# Fitting a minibinder to a Mob1-like protein

A leucine on a helix of the target sits at the center of this site, ringed by hydrophobic side chains from the binder. The target is a Geotrichum candidum protein similar to yeast Mob1, a component of the mitotic exit network. The binder has 65 residues in four helices.

Target: MASLFQSFHGGRTRGTVSTKLTPTALSSSYSSDAGNTPLITNILRQYAEATLGAGSLQTAVLLPEGEDEHEWIAVHVHDFCNQINLLYGTITDFCVPYSSNGSTSCCCTRMMATDDYEYLWQDPQDPEYQRPTAMPARDYIDCLIAWCHGHLNNETIFPTQPGVSFSLQSLPVFKMMLKRLFRVYAHIYCHHFNQITELGLQPHLNTSLKHFVLFTRQFGLVDPAEFAPLQELITILLNDN

Starting binder: KLSYREKMFENSIFLPILFAIFKVAAKSKSAKKYLKSILENALKYLSSGNPEIKEILEEFLKELE

The two are predicted to dock like this:
């Protein structure tokens, strides 16, 4: 809780958090690193700059005219999974059940958000995890990512061919995937926010969560009670234009 | 007119995150491992939607080798 509040306010003003995605951060950072940068890296920078300035997230989550709602949800589930995997991937070295410096106060021996929220892994289709199982956070998140990838590669749940309709049975899977993916946001914010900030990824993590919350609200995909561990942060992010 | 996948990527911060991580990813072996897996999965889903993004992701996969 204390690190989460320090992260949101930074000991300064809340209005400066999202400026790292603004033109100032893009222009100065990129020019200093652009010496012998490959052409492909320059192309990626151009795409990244073009997408960061896209309009309101409230408008961006709306179903485009004429498009299928389940398909719109499916591509967003895939994208959120990718974003969360990228963000978590940057700090997995710190998400260990032991202290690298001999301290035990920072160990991720359990999958937690705040002290009131522990998540147990369960997968009825996995003989090892048929019952709710406590495990270190890194093990939990590895199971979750593998489980999500299994669904994303399942053509019955996520058809990839144009014109193939989504089954009504896909929606419960989308909802469960999003519910569990939120737990990764909660863990990162509660236990790894300092590492995210040192990497300069706080604006990206904040925008990713804001988009996730707005999208899941737009289509009724996640029970609002699931957001409880991060509710104060979410309230700030949604009020921060 | 943009396809729905292009509209999704227009408002996604996946590429901004990828760019930010690429600039600092050399400092974390765990990030490199996850990034390779993530790029491989993204290529499966994007292959029909945007060939320029596909080419960029393929070049990043080569640089991770």
């Amino acid at each position: 809780m204390a690190s989460l509040f320090q992260s949101f306010h930074g000991g300064r003003t809340r209005g400066t958090v999202s400026t790292k995605l603004t033109p100032t951060a893009l222009s100065s950072s990129y020019s200093s690193d652009a010496g012998n940068t490959p052409l492909i890296t320059n192309i990626l920078r151009q795409y990244a700059e073009a997408t960061l300035g896209a309009g309101s997230l409230q408008t961006a989550v709306l179903l485009p005219e004429g498009e299928d709602e389940h398909e719109w949800i499916a591509v967003h589930v895939h994208d959120f999974c990718n974003q969360i995997n990228l963000l978590y991937g940057t700090i997995t070295d710190f998400c260990v059940p032991y202290s690298s410096n001999g301290s035990t106060s920072c160990c991720c021996t359990r999958m937690m958000a705040t002290d009131d929220y522990e998540y147990l892994w369960q997968d009825p289709q996995d003989p090892e995890y048929q019952r709710p199982t406590a495990m270190p956070a890194r093990d939990y998140i590895d199971c979750l990512i593998a489980w999500c990838h299994g669904h994303l590669n399942n053509e019955t749940i996520f058809p990839t061919q144009p014109g193939v309709s989504f089954s009504l049975q896909s929606l419960p899977v989308f909802k469960m995937m999003l519910k569990r993916l939120f737990r990764v946001y909660a863990h990162i914010y509660c236990h790894h926010f300092n590492q995210i900030t040192e990497l300069g990824l706080q604006p990206h993590l904040n925008t990713s969560l804001k988009h996730f919350v707005l999208f899941t609200r737009q289509f009724g995909l996640v029970d609002p009670a699931e957001f409880a561990p991060l509710q104060e942060l979410i309230t700030i992010l949604l009020n921060d234009n | 007119k943009l396809s729905y996948r292009e509209k999704m990527f227009e408002n996604s911060i996946f590429l901004p995150i990828l760019f930010a991580i690429f600039k600092v990813a050399a400092k974390s072996k765990s990030a490199k491992k996850y990034l390779k897996s993530i790029l491989e999965n993204a290529l499966k889903y994007l292959s029909s939607g945007n060939p320029e993004i596909k080419e960029i992701l393929e070049e990043f996969l080569k640089e991770l080798e």

Structures and outcomes are computed, not measured, with each edit's effect inferred from how a prediction model rates the interface. Edits always name binder residues, and each trial is compared with the working design, the best so far.

## Helix 4 and the helix 2 core

Trial 1. What does Lys29Leu/Lys44Arg/Ile56Val/Phe60Ile do?

Result: Predicted affinity is about unchanged, and the edits are dropped. In helix 4, Val56 gives up most of isoleucine's contact with target Ile43, Leu44 and Tyr47, while position 60 moves from target Leu44 to Ile40. Arg44 adds a hydrogen bond to target Asn153, so gains and losses may cancel.

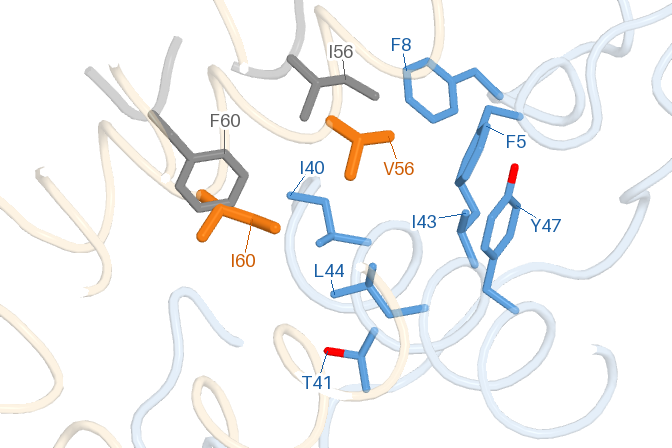
Ile56Val/Phe60Ile near target Ile40, Ile43, Leu44 and Tyr47, with old side chains gray, new ones orange and target residues blue. These views use one predicted model apiece and draw its polar contacts as dashes; the description keeps to bonds found in a majority of the models.

Trial 2. How does Arg5His/Phe14Gln/Pro16Glu/Glu52Ala fare?

Result: It is a predicted loss. The model cannot place this binder reliably, so the new contacts are unknown. Phe14 normally covers target Asn82 and Leu86, and Pro16 meets Ala48 and Leu52. Polar replacements plausibly suit these largely nonpolar spots poorly, though the other edits could contribute.

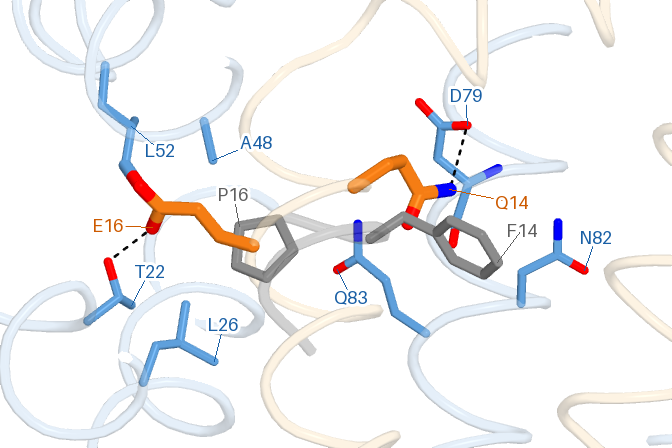
Pro16Glu/Phe14Gln with target Ala48, Leu52 and Asn82.

Trial 3. What follows from Ile21Val, in helix 2?

Result: Predicted affinity rises, and Val21 joins the working design. Valine keeps the contacts with target Leu86 and Thr90 but no longer reaches Leu201. Being one carbon shorter, it may fit more comfortably, though the contacts alone do not explain the gain.

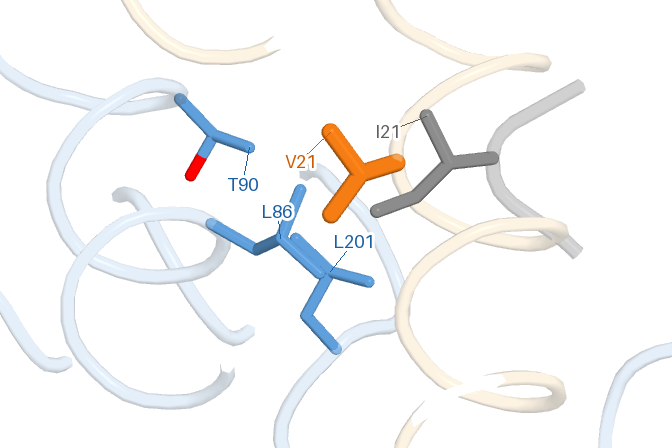
Ile21Val beside target Leu86, Thr90 and Leu201.

## Helix 1 and the hydrophobic face

Trial 4. What is the effect of Met8Ala, in helix 1?

Result: The edit is predicted to stabilize the complex and is kept. Methionine lies across target Trp72, Val75, His76 and Asp79, whereas alanine touches only the first two. The binder shifts, and its Asn11 gains a hydrogen bond to the backbone of target Ala60. A small, helix-favoring residue may let helix 1 settle better.

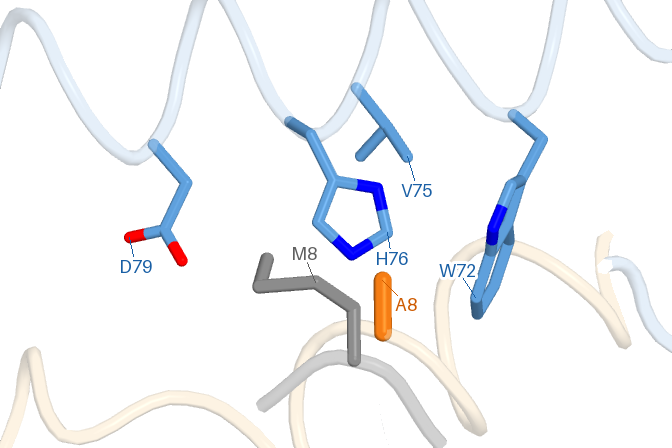
Met8Ala facing target Trp72, Val75, His76 and Asp79.

Trial 5. Where does Leu35Gly/Ser37Ala/Ile38Leu/Glu59Phe lead?

Result: A large predicted loss follows. Gly35 gives up leucine's contact with target Leu86, and binder Asn41 loses its hydrogen bond to target His149. Leu38 keeps isoleucine's partners, and Phe59 gains contact with target Ile40. Glycine is the likeliest culprit, since it removes packing and can loosen helix 3, but it is not tested alone.

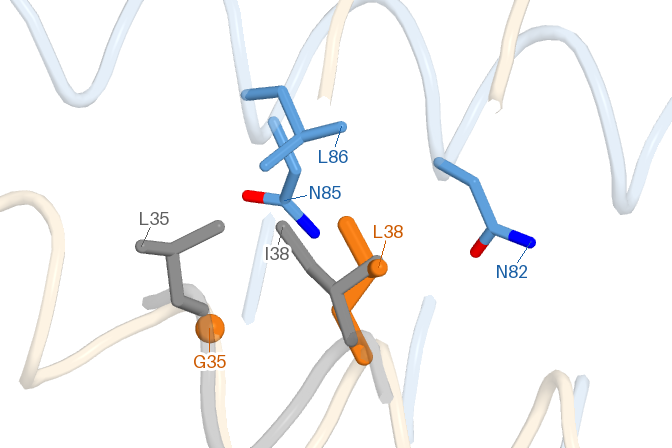
Ile38Leu/Leu35Gly over target Asn82, Asn85 and Leu86.

Trial 6. What happens with Lys1Leu/Phe19Trp/Ile56Val?

Result: Predicted affinity falls. Phe19 rests on target Leu44 and Tyr47; the larger tryptophan leaves Tyr47 and spreads over Thr41, Leu44, Arg45 and Ala48. Val56 changes partners too, and binder Ser30 loses its hydrogen bond to target Asp93. Extra bulk may displace the binder, offsetting the wider contact.

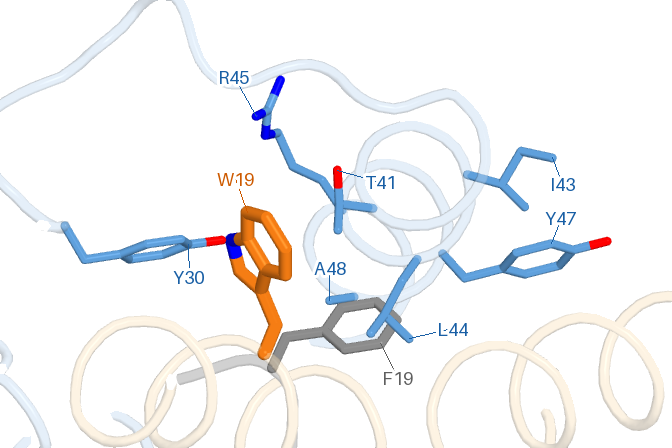
Phe19Trp among target Thr41, Leu44, Arg45, Tyr47 and Ala48.

Trial 7. How does the complex respond to Lys7Gln/Ile17Ala/Leu18Ile?

Result: The set is predicted to destabilize it greatly. No dependable arrangement emerges, so only the old contacts offer clues. Ile17 fills the space among target Gln83, Leu86, Leu87 and His204, and alanine would probably leave a cavity there. The edits at Lys7 and Leu18 may share the blame.

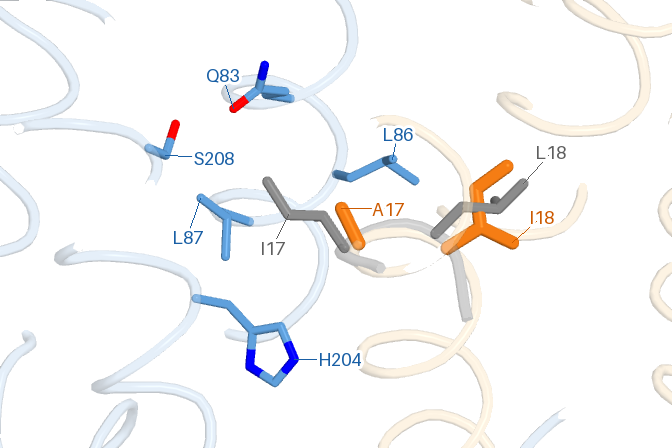
Ile17Ala/Leu18Ile with target Gln83, Leu86, Leu87 and His204.

Trial 8. What does Tyr4Arg do in helix 1?

Result: It brings a predicted loss. Arginine forms a salt bridge with target Glu71 but gives up tyrosine's contacts with Trp72 and Val75. An exposed charge pair, competing with water, seems a poor trade for the ring's packing.

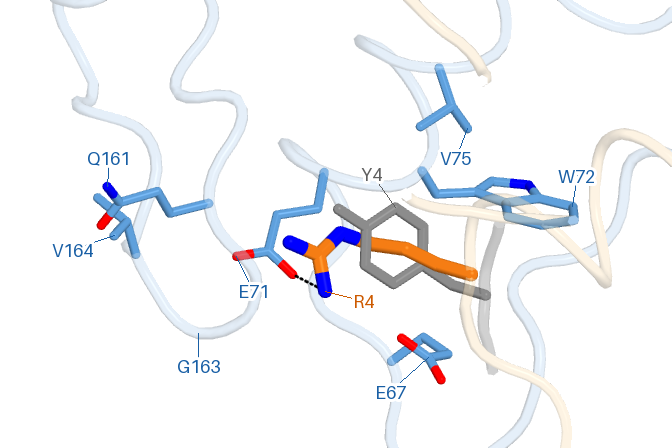
Tyr4Arg near target Glu67, Glu71, Trp72 and Val75.

Trial 9. What comes of Leu18Ile/Phe19His/Ala20Gly/Glu52Asp?

Result: Predicted affinity falls steeply. Ile18 only grazes target Leu86, Gly20 withdraws from target His204, and His19 keeps target Leu44 but loses Tyr47. Asp52 has no lasting partner. Three neighboring edits thin the nonpolar face of helix 2, which may explain the loss, though their shares cannot be separated.

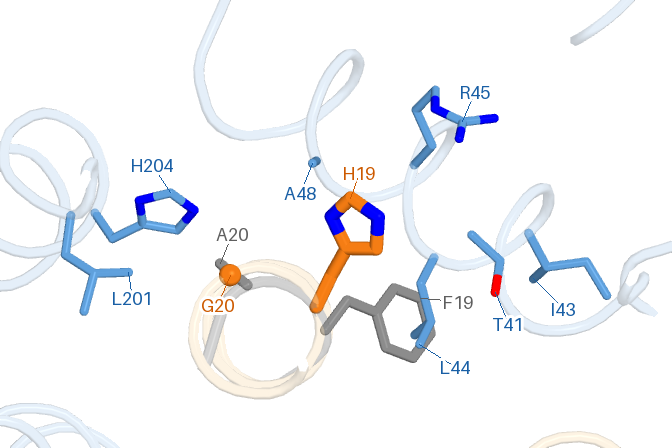
Phe19His/Ala20Gly near target Leu44, Arg45, Leu201 and His204.

## The loops and their neighbors

Trial 10. How does Ser28Asn, between helices 2 and 3, fare?

Result: The edit is predicted to destabilize the complex. Serine hydrogen-bonds to target Asp93, which asparagine merely brushes. Binder Ser30 also loses its bond to target Thr92. In this pose, the longer side chain appears to disturb a small polar network without finding a replacement partner.

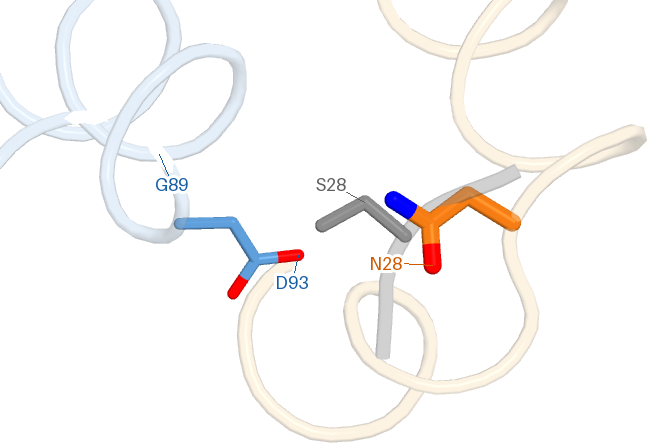
Ser28Asn beside target Gly89 and Asp93.

Trial 11. What about Tyr4Arg/Asn11Ser/Ser28Asn together?

Result: The combination is a predicted loss. Helix 1 moves, bringing Arg4 against target Phe158 and Phe166, with hydrogen bonds to the backbone of Pro159 and Val164. Ser11 bonds to target Asp79 instead of Ala60. Asn28 still lacks a hydrogen bond, however, and binder Ala8 leaves target Trp72 and Val75. The new contacts apparently fail to compensate.

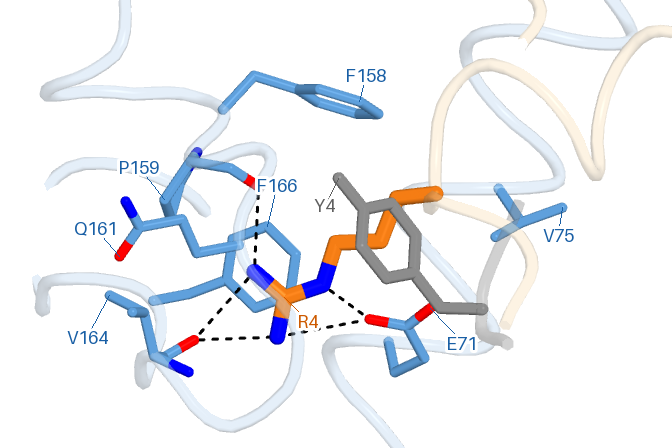
Tyr4Arg with target Glu71, Phe158, Pro159 and Phe166, the old binder laid onto the new pose.

Trial 12. What is the effect of Arg5Pro/Ile38Val/Phe60Ile?

Result: Predicted affinity holds about level, and the working design stays as it is. Val38 preserves the contacts with target Asn82, Asn85 and Leu86, and Arg5 has little contact to lose in this pose. Ile60 lets go of target Leu44, suggesting, as in trial 1, that the phenylalanine is dispensable.

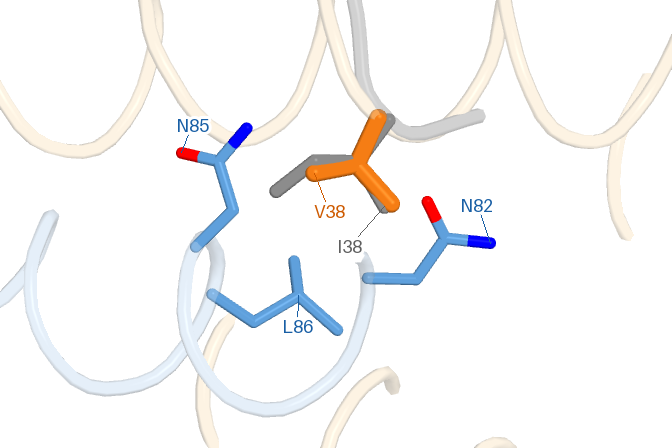
Ile38Val against target Asn82, Asn85 and Leu86.

Trial 13. What does Pro16Thr do in helix 2?

Result: Predicted affinity drops. Proline rests on target Thr51, whereas threonine only skims Ala48 and His204, and the binder shifts. Proline's rigid ring may help shape the start of this helix as well as provide contact.

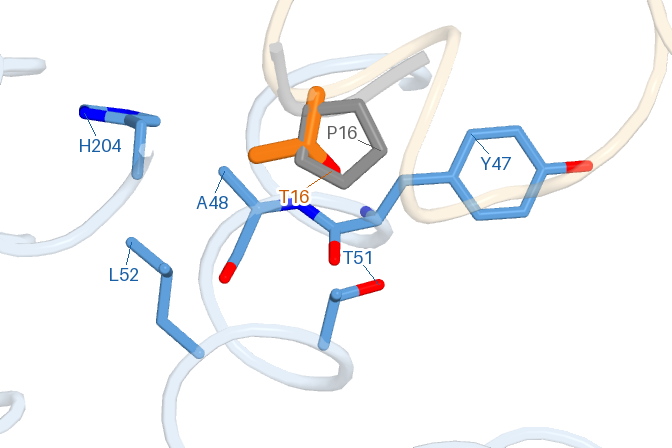
Pro16Thr near target Ala48, Thr51 and His204.

Trial 14. Where does Phe9Tyr/Asn11Ser/Val24Ile/Ser37Ala lead?

Result: It gives a predicted gain, and all four edits are carried forward. Phe9 has no steady partner, but Tyr9 lies against target His78 and Asn82, and can hydrogen-bond to His78. Ser11 bonds to target Asp79, Ile24 extends to target Leu201, and Ala37 sits clear of the interface. Binder Tyr4 moves toward target Phe166 and bonds to the Pro159 backbone. The reseated helix 1 may account for the gain, but no single edit can be credited.

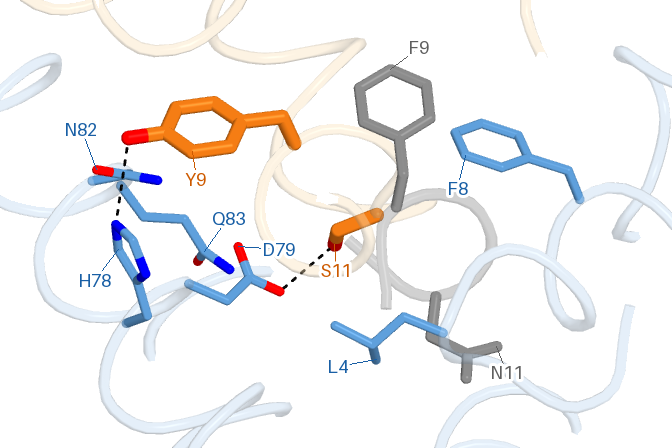
Asn11Ser/Phe9Tyr with target His78, Asp79 and Asn82, the old binder laid onto the new pose.

Trial 15. How does Tyr9Glu/Pro16Ala/Glu52Asp/Glu55Met fare?

Result: The predicted loss is large. Glu9 loses tyrosine's packing and its bond to target His78, and binder Tyr4 and Arg5 lose hydrogen bonds to the target backbone. Ala16 touches target Ala48, while Asp52 leaves target Leu26. Helix 1 seems to lose its seating, although replacing Pro16 may also cost something.

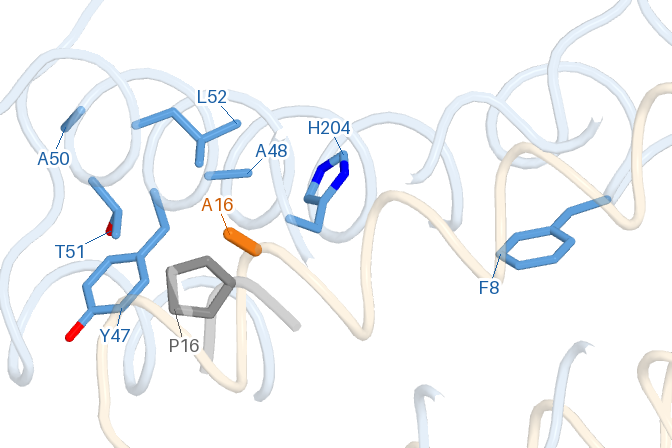
Pro16Ala near target Tyr47, Ala48 and His204.

Trial 16. What follows from Leu18Val/Ser28Asn/Ala42Gly?

Result: Predicted affinity rises, and the working design takes all three edits. Ser28 has only a faint contact with target Asp93 in the current pose, so there is little to lose, and Asn28 hydrogen-bonds to the backbone of target Thr90. Val18 eases away from target Leu86 as binder Leu35 moves onto it; Gly42 makes no steady contact. The contrast with trial 10 suggests that asparagine's value depends on its surroundings, though it is not isolated here.

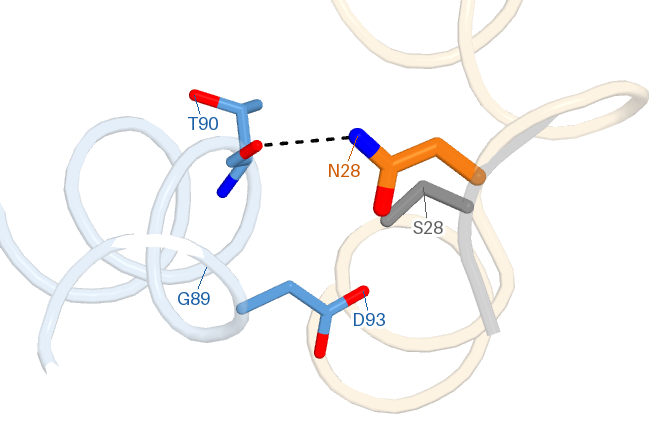
Ser28Asn beside target Gly89, Thr90 and Asp93.

## The tip of helix 1

Trial 17. What happens with Tyr4Arg/Arg5Ile/Ser12Pro/Ile24Val?

Result: There is no clear predicted change, and the edits are set aside. Arg4 gains a salt bridge to target Glu71 and a bond to the Val164 backbone. Ile5 keeps contact with target His78 and Thr160 but cannot make arginine's hydrogen bonds. Pro12 leaves target Thr51, Val24 leaves Leu201, and binder Tyr9 disengages. The contacts do not show why these changes balance.

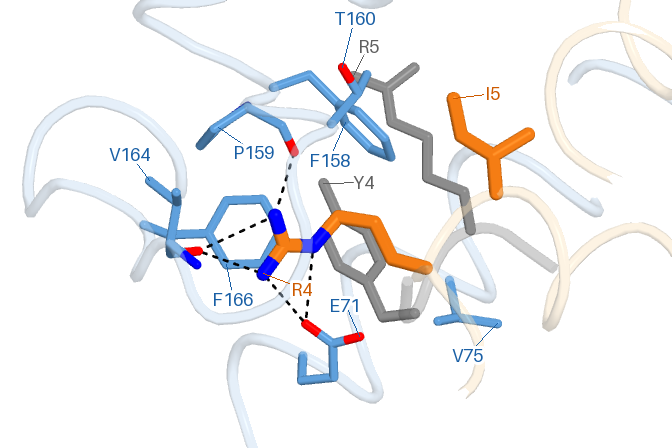
Tyr4Arg/Arg5Ile with target Glu71, Phe158, Pro159, Thr160 and Phe166.

Trial 18. What does Tyr4Arg alone do in this working design?

Result: It is predicted to destabilize the complex. Arginine keeps the bond to the target's Pro159 backbone and pairs with Glu71, but loses tyrosine's packing against Ala74, Val75, Pro159 and Thr160. As in trial 8, the broad ring seems worth more than the salt bridge, a cost that the accompanying edits in trial 17 may offset.

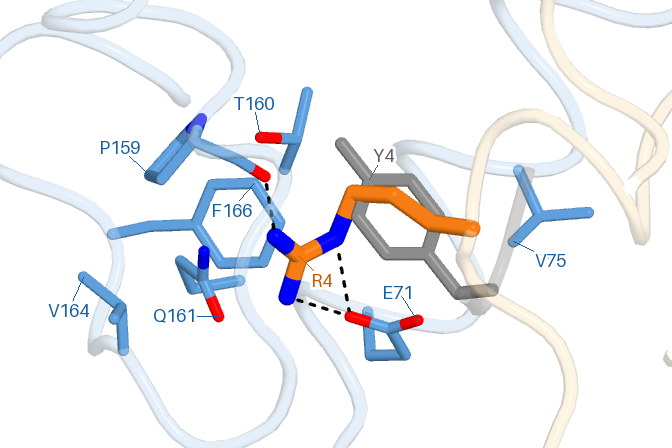
Tyr4Arg near target Glu71, Val75, Pro159, Thr160 and Phe166.

## What this target wants

The best design comes from trial 16 and carries Met8Ala/Phe9Tyr/Asn11Ser/Leu18Val/Ile21Val/Val24Ile/Ser28Asn/Ser37Ala/Ala42Gly. Its predicted affinity is far above that of the start, and its interface is modelled with confidence.

Final binder: KLSYREKAYESSIFLPIVFAVFKIAAKNKSAKKYLKAILENGLKYLSSGNPEIKEILEEFLKELE

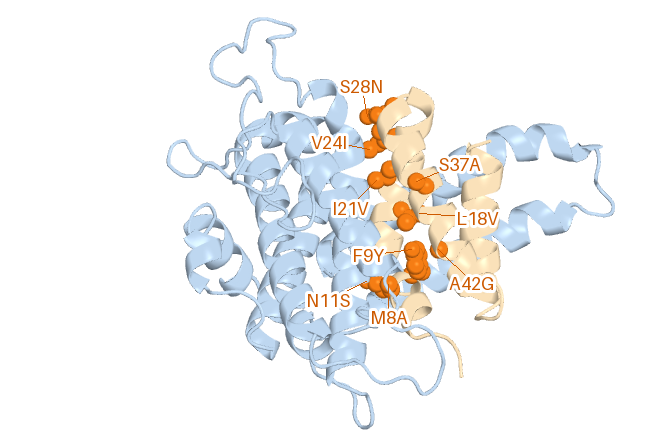
The whole final complex, with the target pale blue, the binder pale orange and side chains that differ from the start as orange spheres.

The predictions favor a closely fitted hydrophobic core around target Leu86, supplied by binder Phe14, Ile17, Val21, Leu35 and Ile38. Smaller can be better: valine is preferred to isoleucine at binder position 21, and alanine to methionine at position 8.

Around this core, they favor tyrosine at binder position 4 and proline at 16. Binder Tyr9 against target His78, Ser11 against Asp79, Ile24 against Leu201 and Asn28 against Thr90 all belong to predicted gains, but only in combination. Helix 4 appears more tolerant, particularly at position 60.

The predictions argue against trading the ring of binder Tyr4 for a salt bridge alone. Less directly, they warn against polar residues at binder position 14, alanine at 17, glycine at 20 or 35, glutamate at 9, and tryptophan or histidine at 19. A new hydrogen bond seems most useful when the surrounding packing survives.